# Fitting a nanobody to a charged helical surface of SpoIIID

A surface that mixes opposite charges with aromatic rings poses an awkward chemical problem. A binder must displace water to cover the rings, yet any charge it buries needs a new partner. The site considered here, on the bacterial sporulation transcriptional regulator SpoIIID, was of this kind, with lysines and glutamates lying among aromatic residues on helices.

The target sequence: MHDYIKERTIKIGKYIVETRKTVRVIAKEFGVSKSTVHKDLTERLPNINPELANQVKQILDYHKSIRHLRGGEATRKKYKQSTKKEAVNK

The starting nanobody (VHH): EVQLVESGGGVVQPGRSLRLSCAASGFTFDVYNLHWVRQAPGKGLEWIGNIDPFGSTKYNPSLKSLVTISRDDSTNTLYLQMNSLRAEDTAIYYCARTPPTDTGDIISFDSWGKGTLVTVSS

Backbone model:
Amino acid sequence: MHDYIKERTIKIGKYIVETRKTVRVIAKEFGVSKSTVHKDLTERLPNINPELANQVKQILDYHKSIRHLRGGEATRKKYKQSTKKEAVNK
Amino acid sequence: EVQLVESGGGVVQPGRSLRLSCAASGFTFDVYNLHWVRQAPGKGLEWIGNIDPFGSTKYNPSLKSLVTISRDDSTNTLYLQMNSLRAEDTAIYYCARTPPTDTGDIISFDSWGKGTLVTVSS
Repeated sequence: MHDYIKERTIKIGKYIVETRKTVRVIAKEFGVSKSTVHKDLTERLPNINPELANQVKQILDYHKSIRHLRGGEATRKKYKQSTKKEAVNK
Repeated sequence: EVQLVESGGGVVQPGRSLRLSCAASGFTFDVYNLHWVRQAPGKGLEWIGNIDPFGSTKYNPSLKSLVTISRDDSTNTLYLQMNSLRAEDTAIYYCARTPPTDTGDIISFDSWGKGTLVTVSS
């Protein structure tokens, strides 16, 4: 397994455990496809870190169980993170 | 609780170098983009640069030759090395985090430190 792909897989795994974001959101945030994130989490991660993979699986199973509820209603019930965002030009 | 704590500021003579630190806690440090931003007295915020989870850096073009950003994931610490300091580098320096990727010309930070004051004066 390529060292970058192993590192990416571990980081995506840690990130989903902490944030509980969906595969779609994580794919956008990491700049990879949804299928790449899914493969990292379900196929690659178990071979690298089985304990982390088990934690990730629980989150993926939860997302699957609430898929029919995640339309506008489910999304609106999540906290909007109340952040004072400060925009900075590069 | 997410915390970012800057340190290393103080009074420094023009032409000298200074290294700032940002100690992070309450989150998984090695999966976030980390940034340095500064605010000079009476001015708006100025982005200095960032370092992504894979160690890749980007810098404000006007500061690129003067600054270096690094991270130590084993100590959850972000660093800013500044060289050849000038009076206009007097500012409060903040560290901040974002999700792993930058999605445009405007950066939306989800957590900030309280800042550390750097005064460049003879």

All structures and binding effects described here were computed, and none was checked by experiment. Residues are numbered sequentially along each chain, not by an antibody convention.

In the starting model, the binder's first loop, CDR1, lay against target K11, K14, Y15 and E18. CDR2 covered target Y4, E7, R8 and K11, while CDR3 reached target Y15, E29 and F30. Each round made one or two replacements in the best binder so far, called the reference, and was judged against it.

## Round 1: F54->N and P99->T

Replacing F54 with asparagine and P99 with threonine was predicted to be deleterious. In CDR2, F54 had rested against target Y4, E7, R8 and K11, while P99 in CDR3 had touched target E29. The variant could not be placed reliably. Losing a broad ring or loosening a proline-stiffened loop might explain this, but the two effects were not separated.

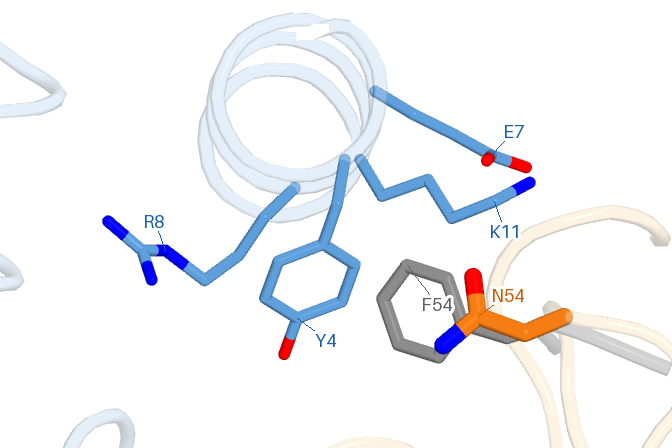
F54->N is shown on the earlier design's pose near target Y4, E7, R8 and K11, with the old side chain gray, the new one orange and target residues blue. Dashes in these pictures mark polar contacts in a single prediction; the text goes by what most predictions agree on, which may be fewer bonds.

## Round 2: V31->Y

The CDR1 replacement V31->Y was predicted to be neutral. Valine had nestled among target K11, K14 and Y15. With tyrosine, the binder adopted a different pose, in which the new residue met target Y62, S65 and I66 and made a backbone hydrogen bond to Y62. The ring may have been too large for the original space. A similar ranking thus concealed a different interface, and the reference kept valine.

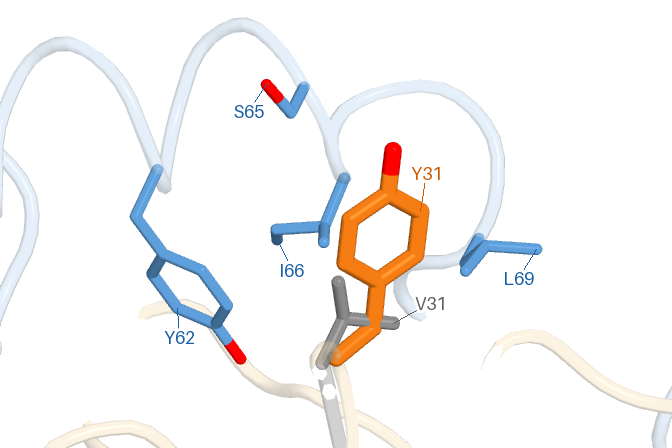
V31->Y appears beside target Y62, S65, I66 and L69, with the old binder laid onto the new pose.

## Round 3: T101->N

In CDR3, T101->N came out as neutral in the prediction. Asparagine preserved the backbone-to-backbone hydrogen bond with target E29 and added packing against target E29 and F30. A bond between main chains can survive a change of side chain, which probably explained the tolerance. The extra contact brought no evident advantage, so threonine stayed.

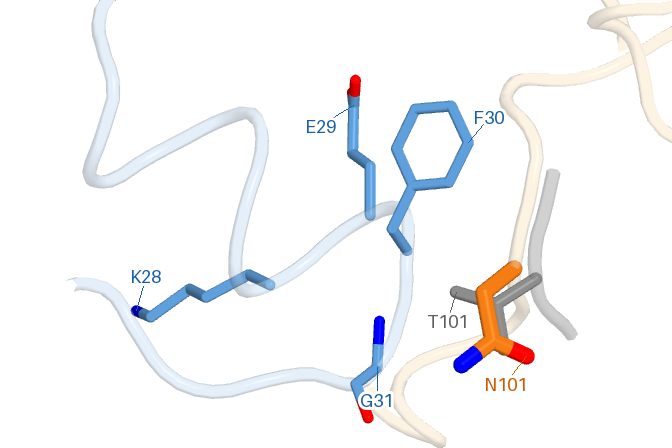
T101->N is shown with target K28, E29, F30 and G31.

## Round 4: F27->L and D30->G

Together, the CDR1 replacements F27->L and D30->G were predicted to be deleterious. Binder F27 had only grazed target E18, but D30 had formed salt bridges with target K11 and K14, along with a backbone hydrogen bond to K11. No dependable pose emerged for the variant. Glycine removed the negative charge and added flexibility, both plausible costs, although the leucine may also have contributed.

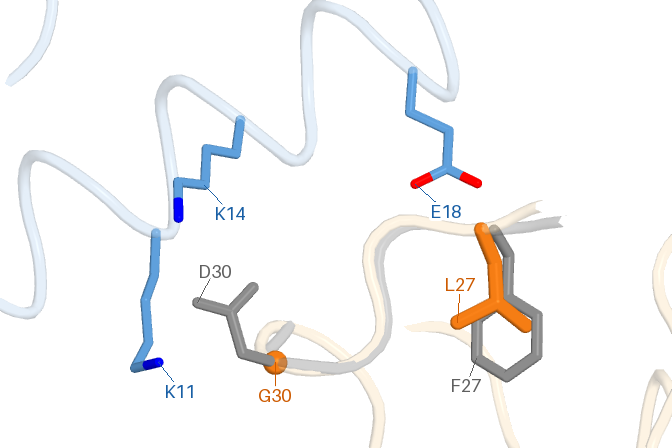
D30->G and F27->L are overlaid on the earlier pose, near target K11, K14 and E18.

## Round 5: T103->S and I107->S

Introducing serines at T103 and I107 in CDR3 was predicted to be beneficial, and this variant became the reference. Neither position held a steady contact with the target before or after, so direct contacts did not explain the gain. The pose did shift. Smaller side chains may have let the loop settle differently, though neither replacement could be credited alone.

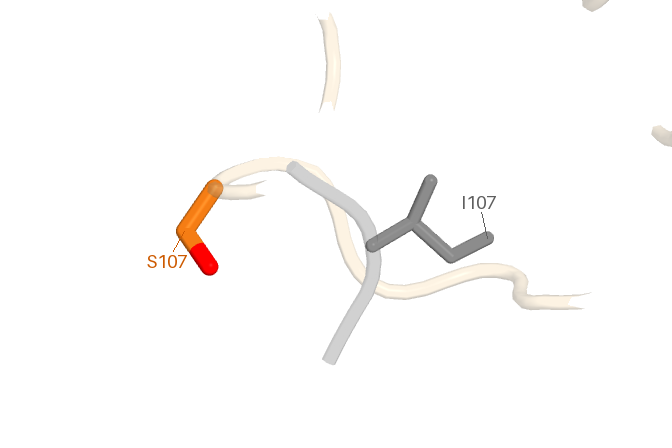
I107->S is shown with the old binder laid onto the new pose and no target residue near enough to draw.

## Round 6: T28->S and P53->F

The pairing of T28->S in CDR1 with P53->F in CDR2 was predicted to be strongly deleterious. T28 had leaned on target K14 and hydrogen-bonded to target E18 through both backbone and side chain, while P53 had touched target K11. The variant's placement was uncertain. Serine kept the hydroxyl but lost a methyl group, and phenylalanine put a bulky ring where a compact one had been. Either could have disturbed the fit.

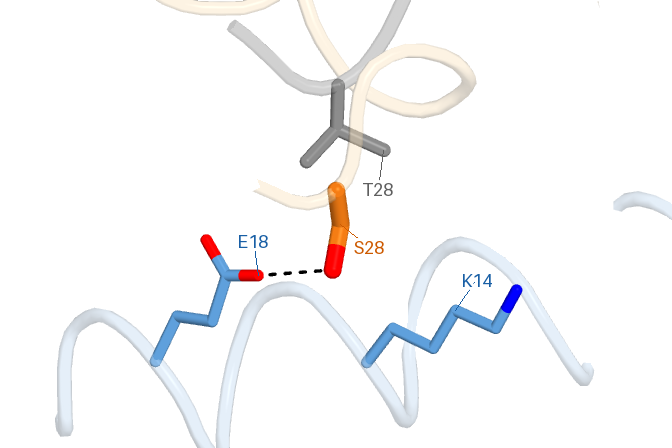
T28->S is shown next to target K14 and E18.

## Round 7: F27->R

On its own, F27->R in CDR1 had a strongly deleterious predicted effect. The phenylalanine had made only glancing contact with target E18, yet arginine left the binder without a convincing pose. An aromatic residue here commonly packs into the nanobody itself and supports CDR1. A charged replacement may therefore have unsettled the loop, whatever attraction it offered to the nearby glutamate.

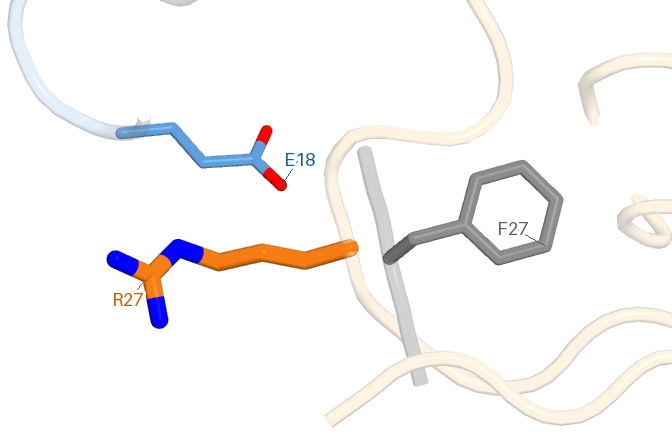
F27->R appears alongside target E18.

## Round 8: F54->H

Histidine in place of F54 was predicted to be markedly deleterious. In the reference, this CDR2 ring lay against target Y4, E7, R8, K11 and F30, whereas the variant had no trustworthy placement. The long side chains of glutamate, arginine and lysine offer nonpolar surface beneath their charged tips. Histidine, like asparagine earlier, was probably too small and polar to cover that surface well.

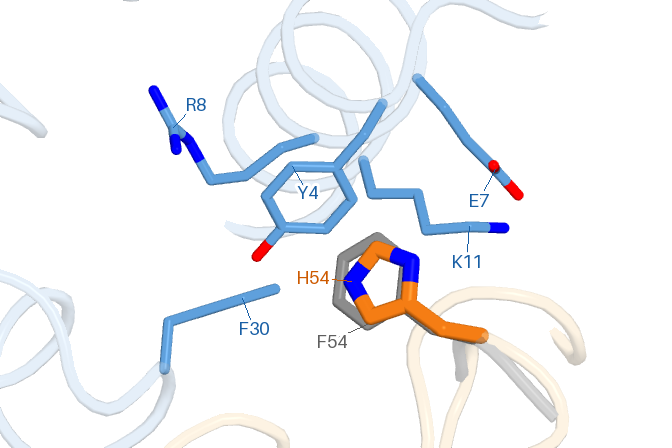
F54->H is laid onto the earlier pose among target Y4, E7, R8, K11 and F30.

## Round 9: D30->W

For D30->W in CDR1, the prediction was strongly deleterious. Aspartate had bridged target K11 and K14, and with tryptophan no reliable complex was obtained. This single replacement showed that the position mattered in its own right. Losing the charge pairing was a likely cause, with crowding by the large indole as a possible further cost.

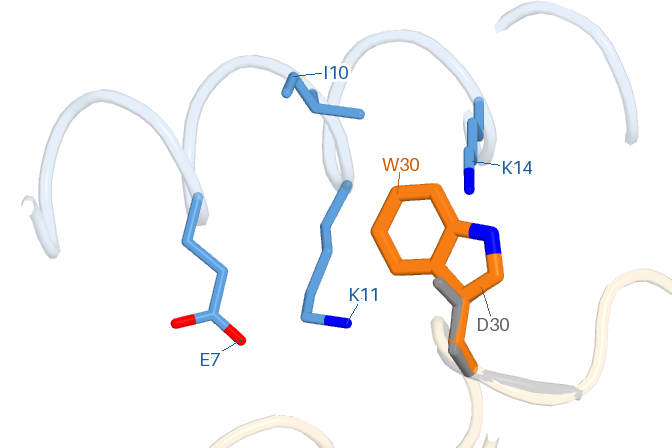
D30->W is shown on the earlier pose with target E7, I10, K11 and K14.

## Round 10: F27->N and Y32->A

Changing both F27 to asparagine and Y32 to alanine was predicted to be highly deleterious. Binder Y32 had lain against target Y15 and E18, while F27 had scarcely reached E18. The resulting pose was too uncertain to interpret. Removing both rings from CDR1 may have cost internal support and interface packing at once.

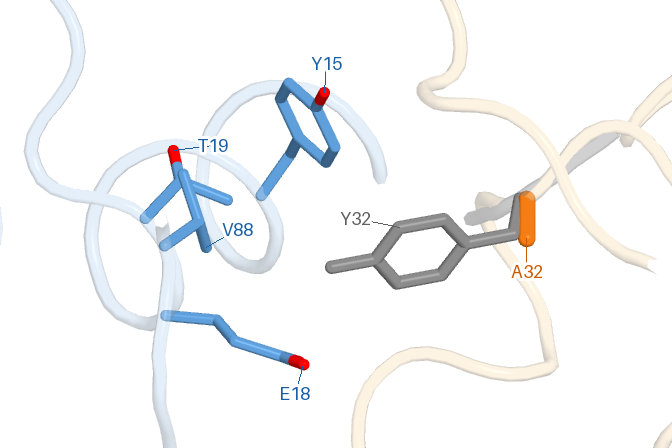
Y32->A is overlaid on the earlier pose near target Y15, E18, T19 and V88.

## Round 11: F27->L and D30->N

The combination of F27->L and D30->N was predicted to be strongly deleterious. In the reference's CDR1, F27 brushed target E18 and D30 paired with target K11 and K14, but the variant could not be positioned with confidence. Asparagine resembles aspartate in shape and lacks its charge, so the result was consistent with a need for salt bridges. The accompanying leucine prevented a clean test.

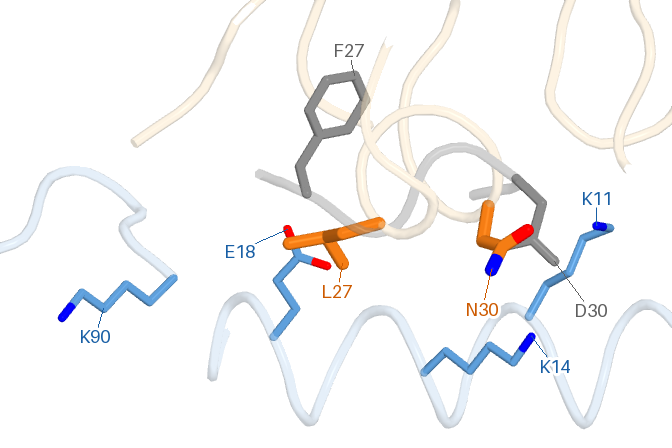
D30->N and F27->L appear on the earlier pose with target K11, K14, E18 and K90.

## Round 12: V31->E

A strongly deleterious effect was predicted for V31->E. The CDR1 valine had fitted against target K11, K14 and Y15, and glutamate yielded no credible pose. Nearby lysines do not necessarily make a position suitable for an acid. This one probably faced their hydrocarbon stems and the tyrosine ring, where a carboxylate would shed water with little compensation.

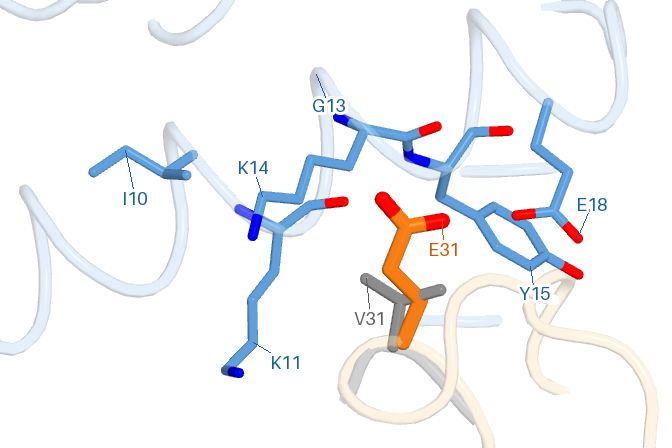
V31->E is placed on the earlier pose amid target I10, K11, G13, K14, Y15 and E18.

## Round 13: D30->Y and R97->P

Making D30->Y in CDR1 along with R97->P in CDR3 was predicted to be severely deleterious. Tyrosine removed the charge that had paired with target K11 and K14, whereas R97 had been in only marginal contact with target E18. No clear binding arrangement remained. Proline might also have distorted the base of CDR3, so the loss could not be assigned to one position.

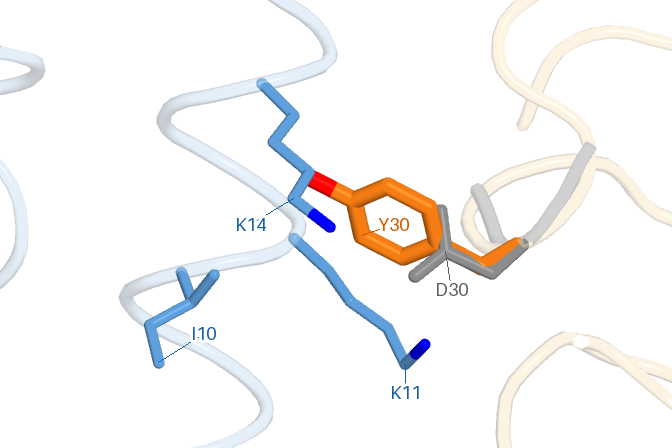
D30->Y is shown on the earlier pose beside target I10, K11 and K14.

## Round 14: Y32->T

The lone replacement Y32->T was predicted to be strongly deleterious. This CDR1 tyrosine had covered target Y15 and E18, and the threonine variant had no well-defined pose. Threonine retained a hydroxyl but lacked the ring's reach and flat surface, which suggested that a hydroxyl alone was insufficient here.

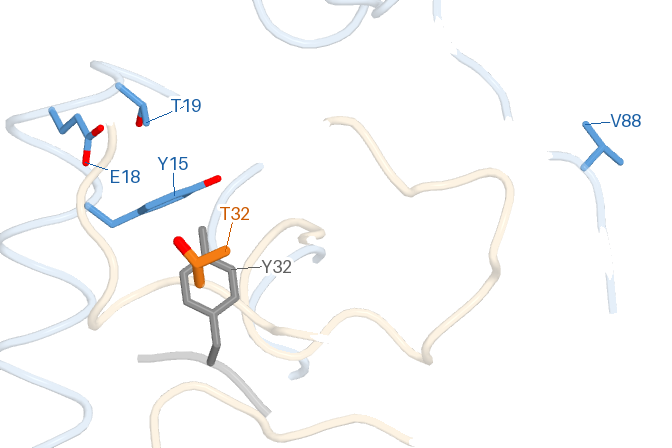
Y32->T appears with target Y15, E18, T19 and V88.

## Round 15: D30->T and T101->G

With D30->T in CDR1 and T101->G in CDR3, the predicted effect was again strongly deleterious. D30 had supplied the salt bridges to target K11 and K14, while T101 had both touched target E29 and bonded to its backbone. The variant's contacts could not be established. Glycine could in principle keep that bond, though it might loosen the loop, and threonine could not replace the lost charge.

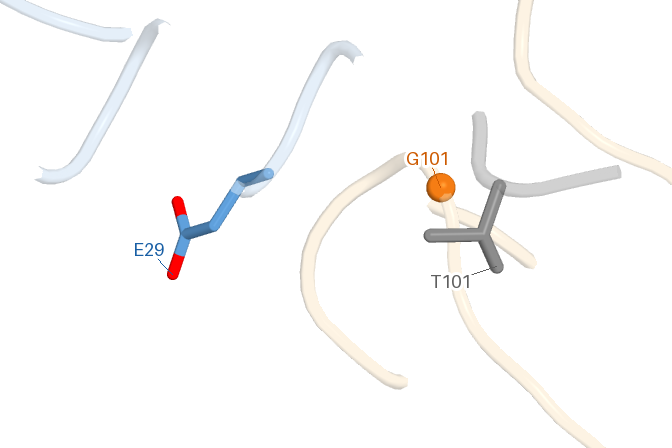
T101->G is shown beside target E29.

## Round 16: G104->V

In CDR3, G104->V was predicted to be strongly beneficial, and valine joined the two serines in a new reference. Neither glycine nor valine made a persistent target contact, and binder T101 even lost its packing against target E29. The contacts therefore left the gain unexplained. One possibility was that branched valine restricted the loop to shapes better suited to the complex.

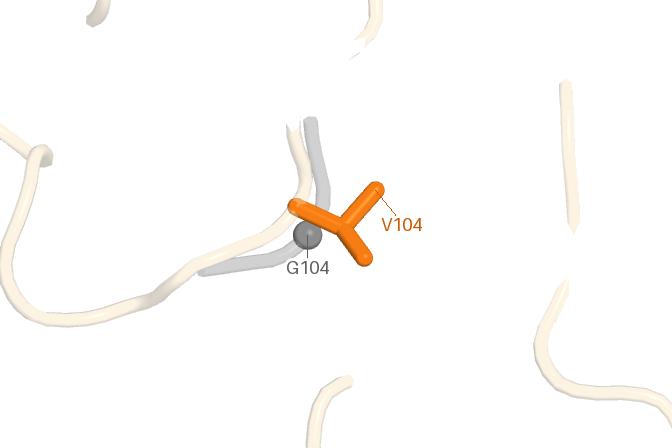
G104->V is shown with no target residue close enough to be drawn.

## Round 17: P53->L and T98->S

Combining P53->L in CDR2 with T98->S in CDR3 was predicted to be beneficial, and both were kept. Proline had touched target K11. Leucine maintained that contact, added a backbone hydrogen bond to K11 and reached target F30. Binder position 98 had no stable target contact in either form, and binder P100 lost a contact with target E29.

Leucine offers a backbone NH that proline lacks, plus an adaptable nonpolar side chain. Phenylalanine also has that NH but belonged to a deleterious pair, so shape may have mattered too. Neither was tested alone.

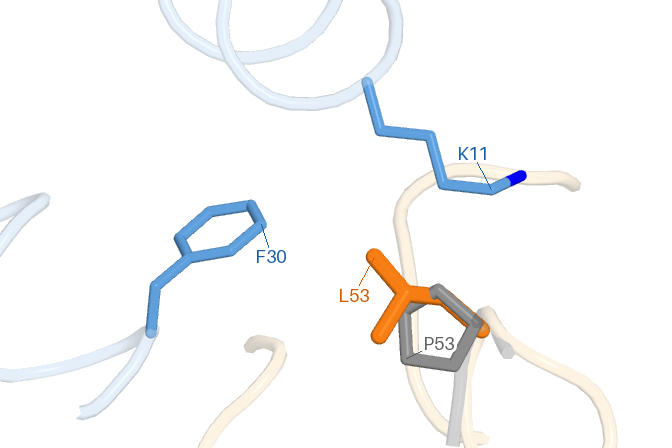
P53->L is shown with target K11 and F30.

## The design with P53->L, T98->S, T103->S, G104->V and I107->S

The best design overall: EVQLVESGGGVVQPGRSLRLSCAASGFTFDVYNLHWVRQAPGKGLEWIGNIDLFGSTKYNPSLKSLVTISRDDSTNTLYLQMNSLRAEDTAIYYCARSPPTDSVDISSFDSWGKGTLVTVSS

It carried these five replacements, ranked far above the start in predicted binding, and had a confidently modeled interface.

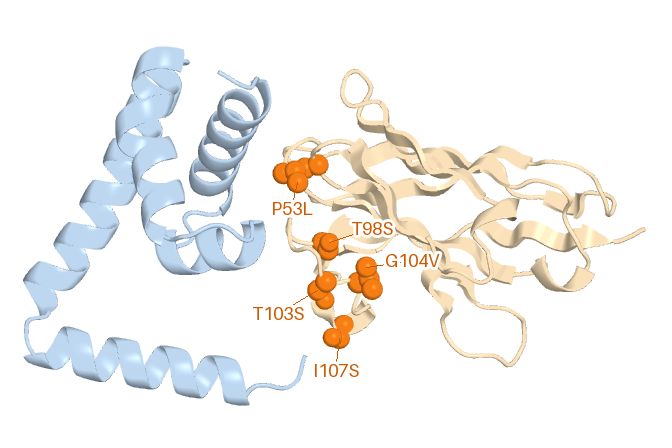
The whole final complex is shown with the target pale blue, the binder pale orange and side chains that differ from the start as orange spheres.

## What the predictions favored

CDR1 and CDR2 carried most of the modeled interface. The predictions favored an acidic residue at binder position 30, paired with target K11 and K14, beside a compact nonpolar V31 against those lysines and target Y15. They also favored aromatic rings, with binder Y32 against target Y15 and E18, and binder F54 across target Y4, E7, R8 and K11. In the best design, binder T28 and Y32 both hydrogen-bonded to target E18, and binder L53 extended the nonpolar contact to target F30.

CDR3 contributed P99 against target E29 and P100 against target Y15 and F30. Away from direct contact, the predictions favored valine at binder position 104, while the serines at 98, 103 and 107 were supported only as parts of pairs.

The changes to avoid in the binder were removing the charge at 30, adding an acid at 31, and putting smaller or more polar residues at 32 or 54. F27 also appeared worth keeping despite its slight contact, since every variant that replaced it ranked lower.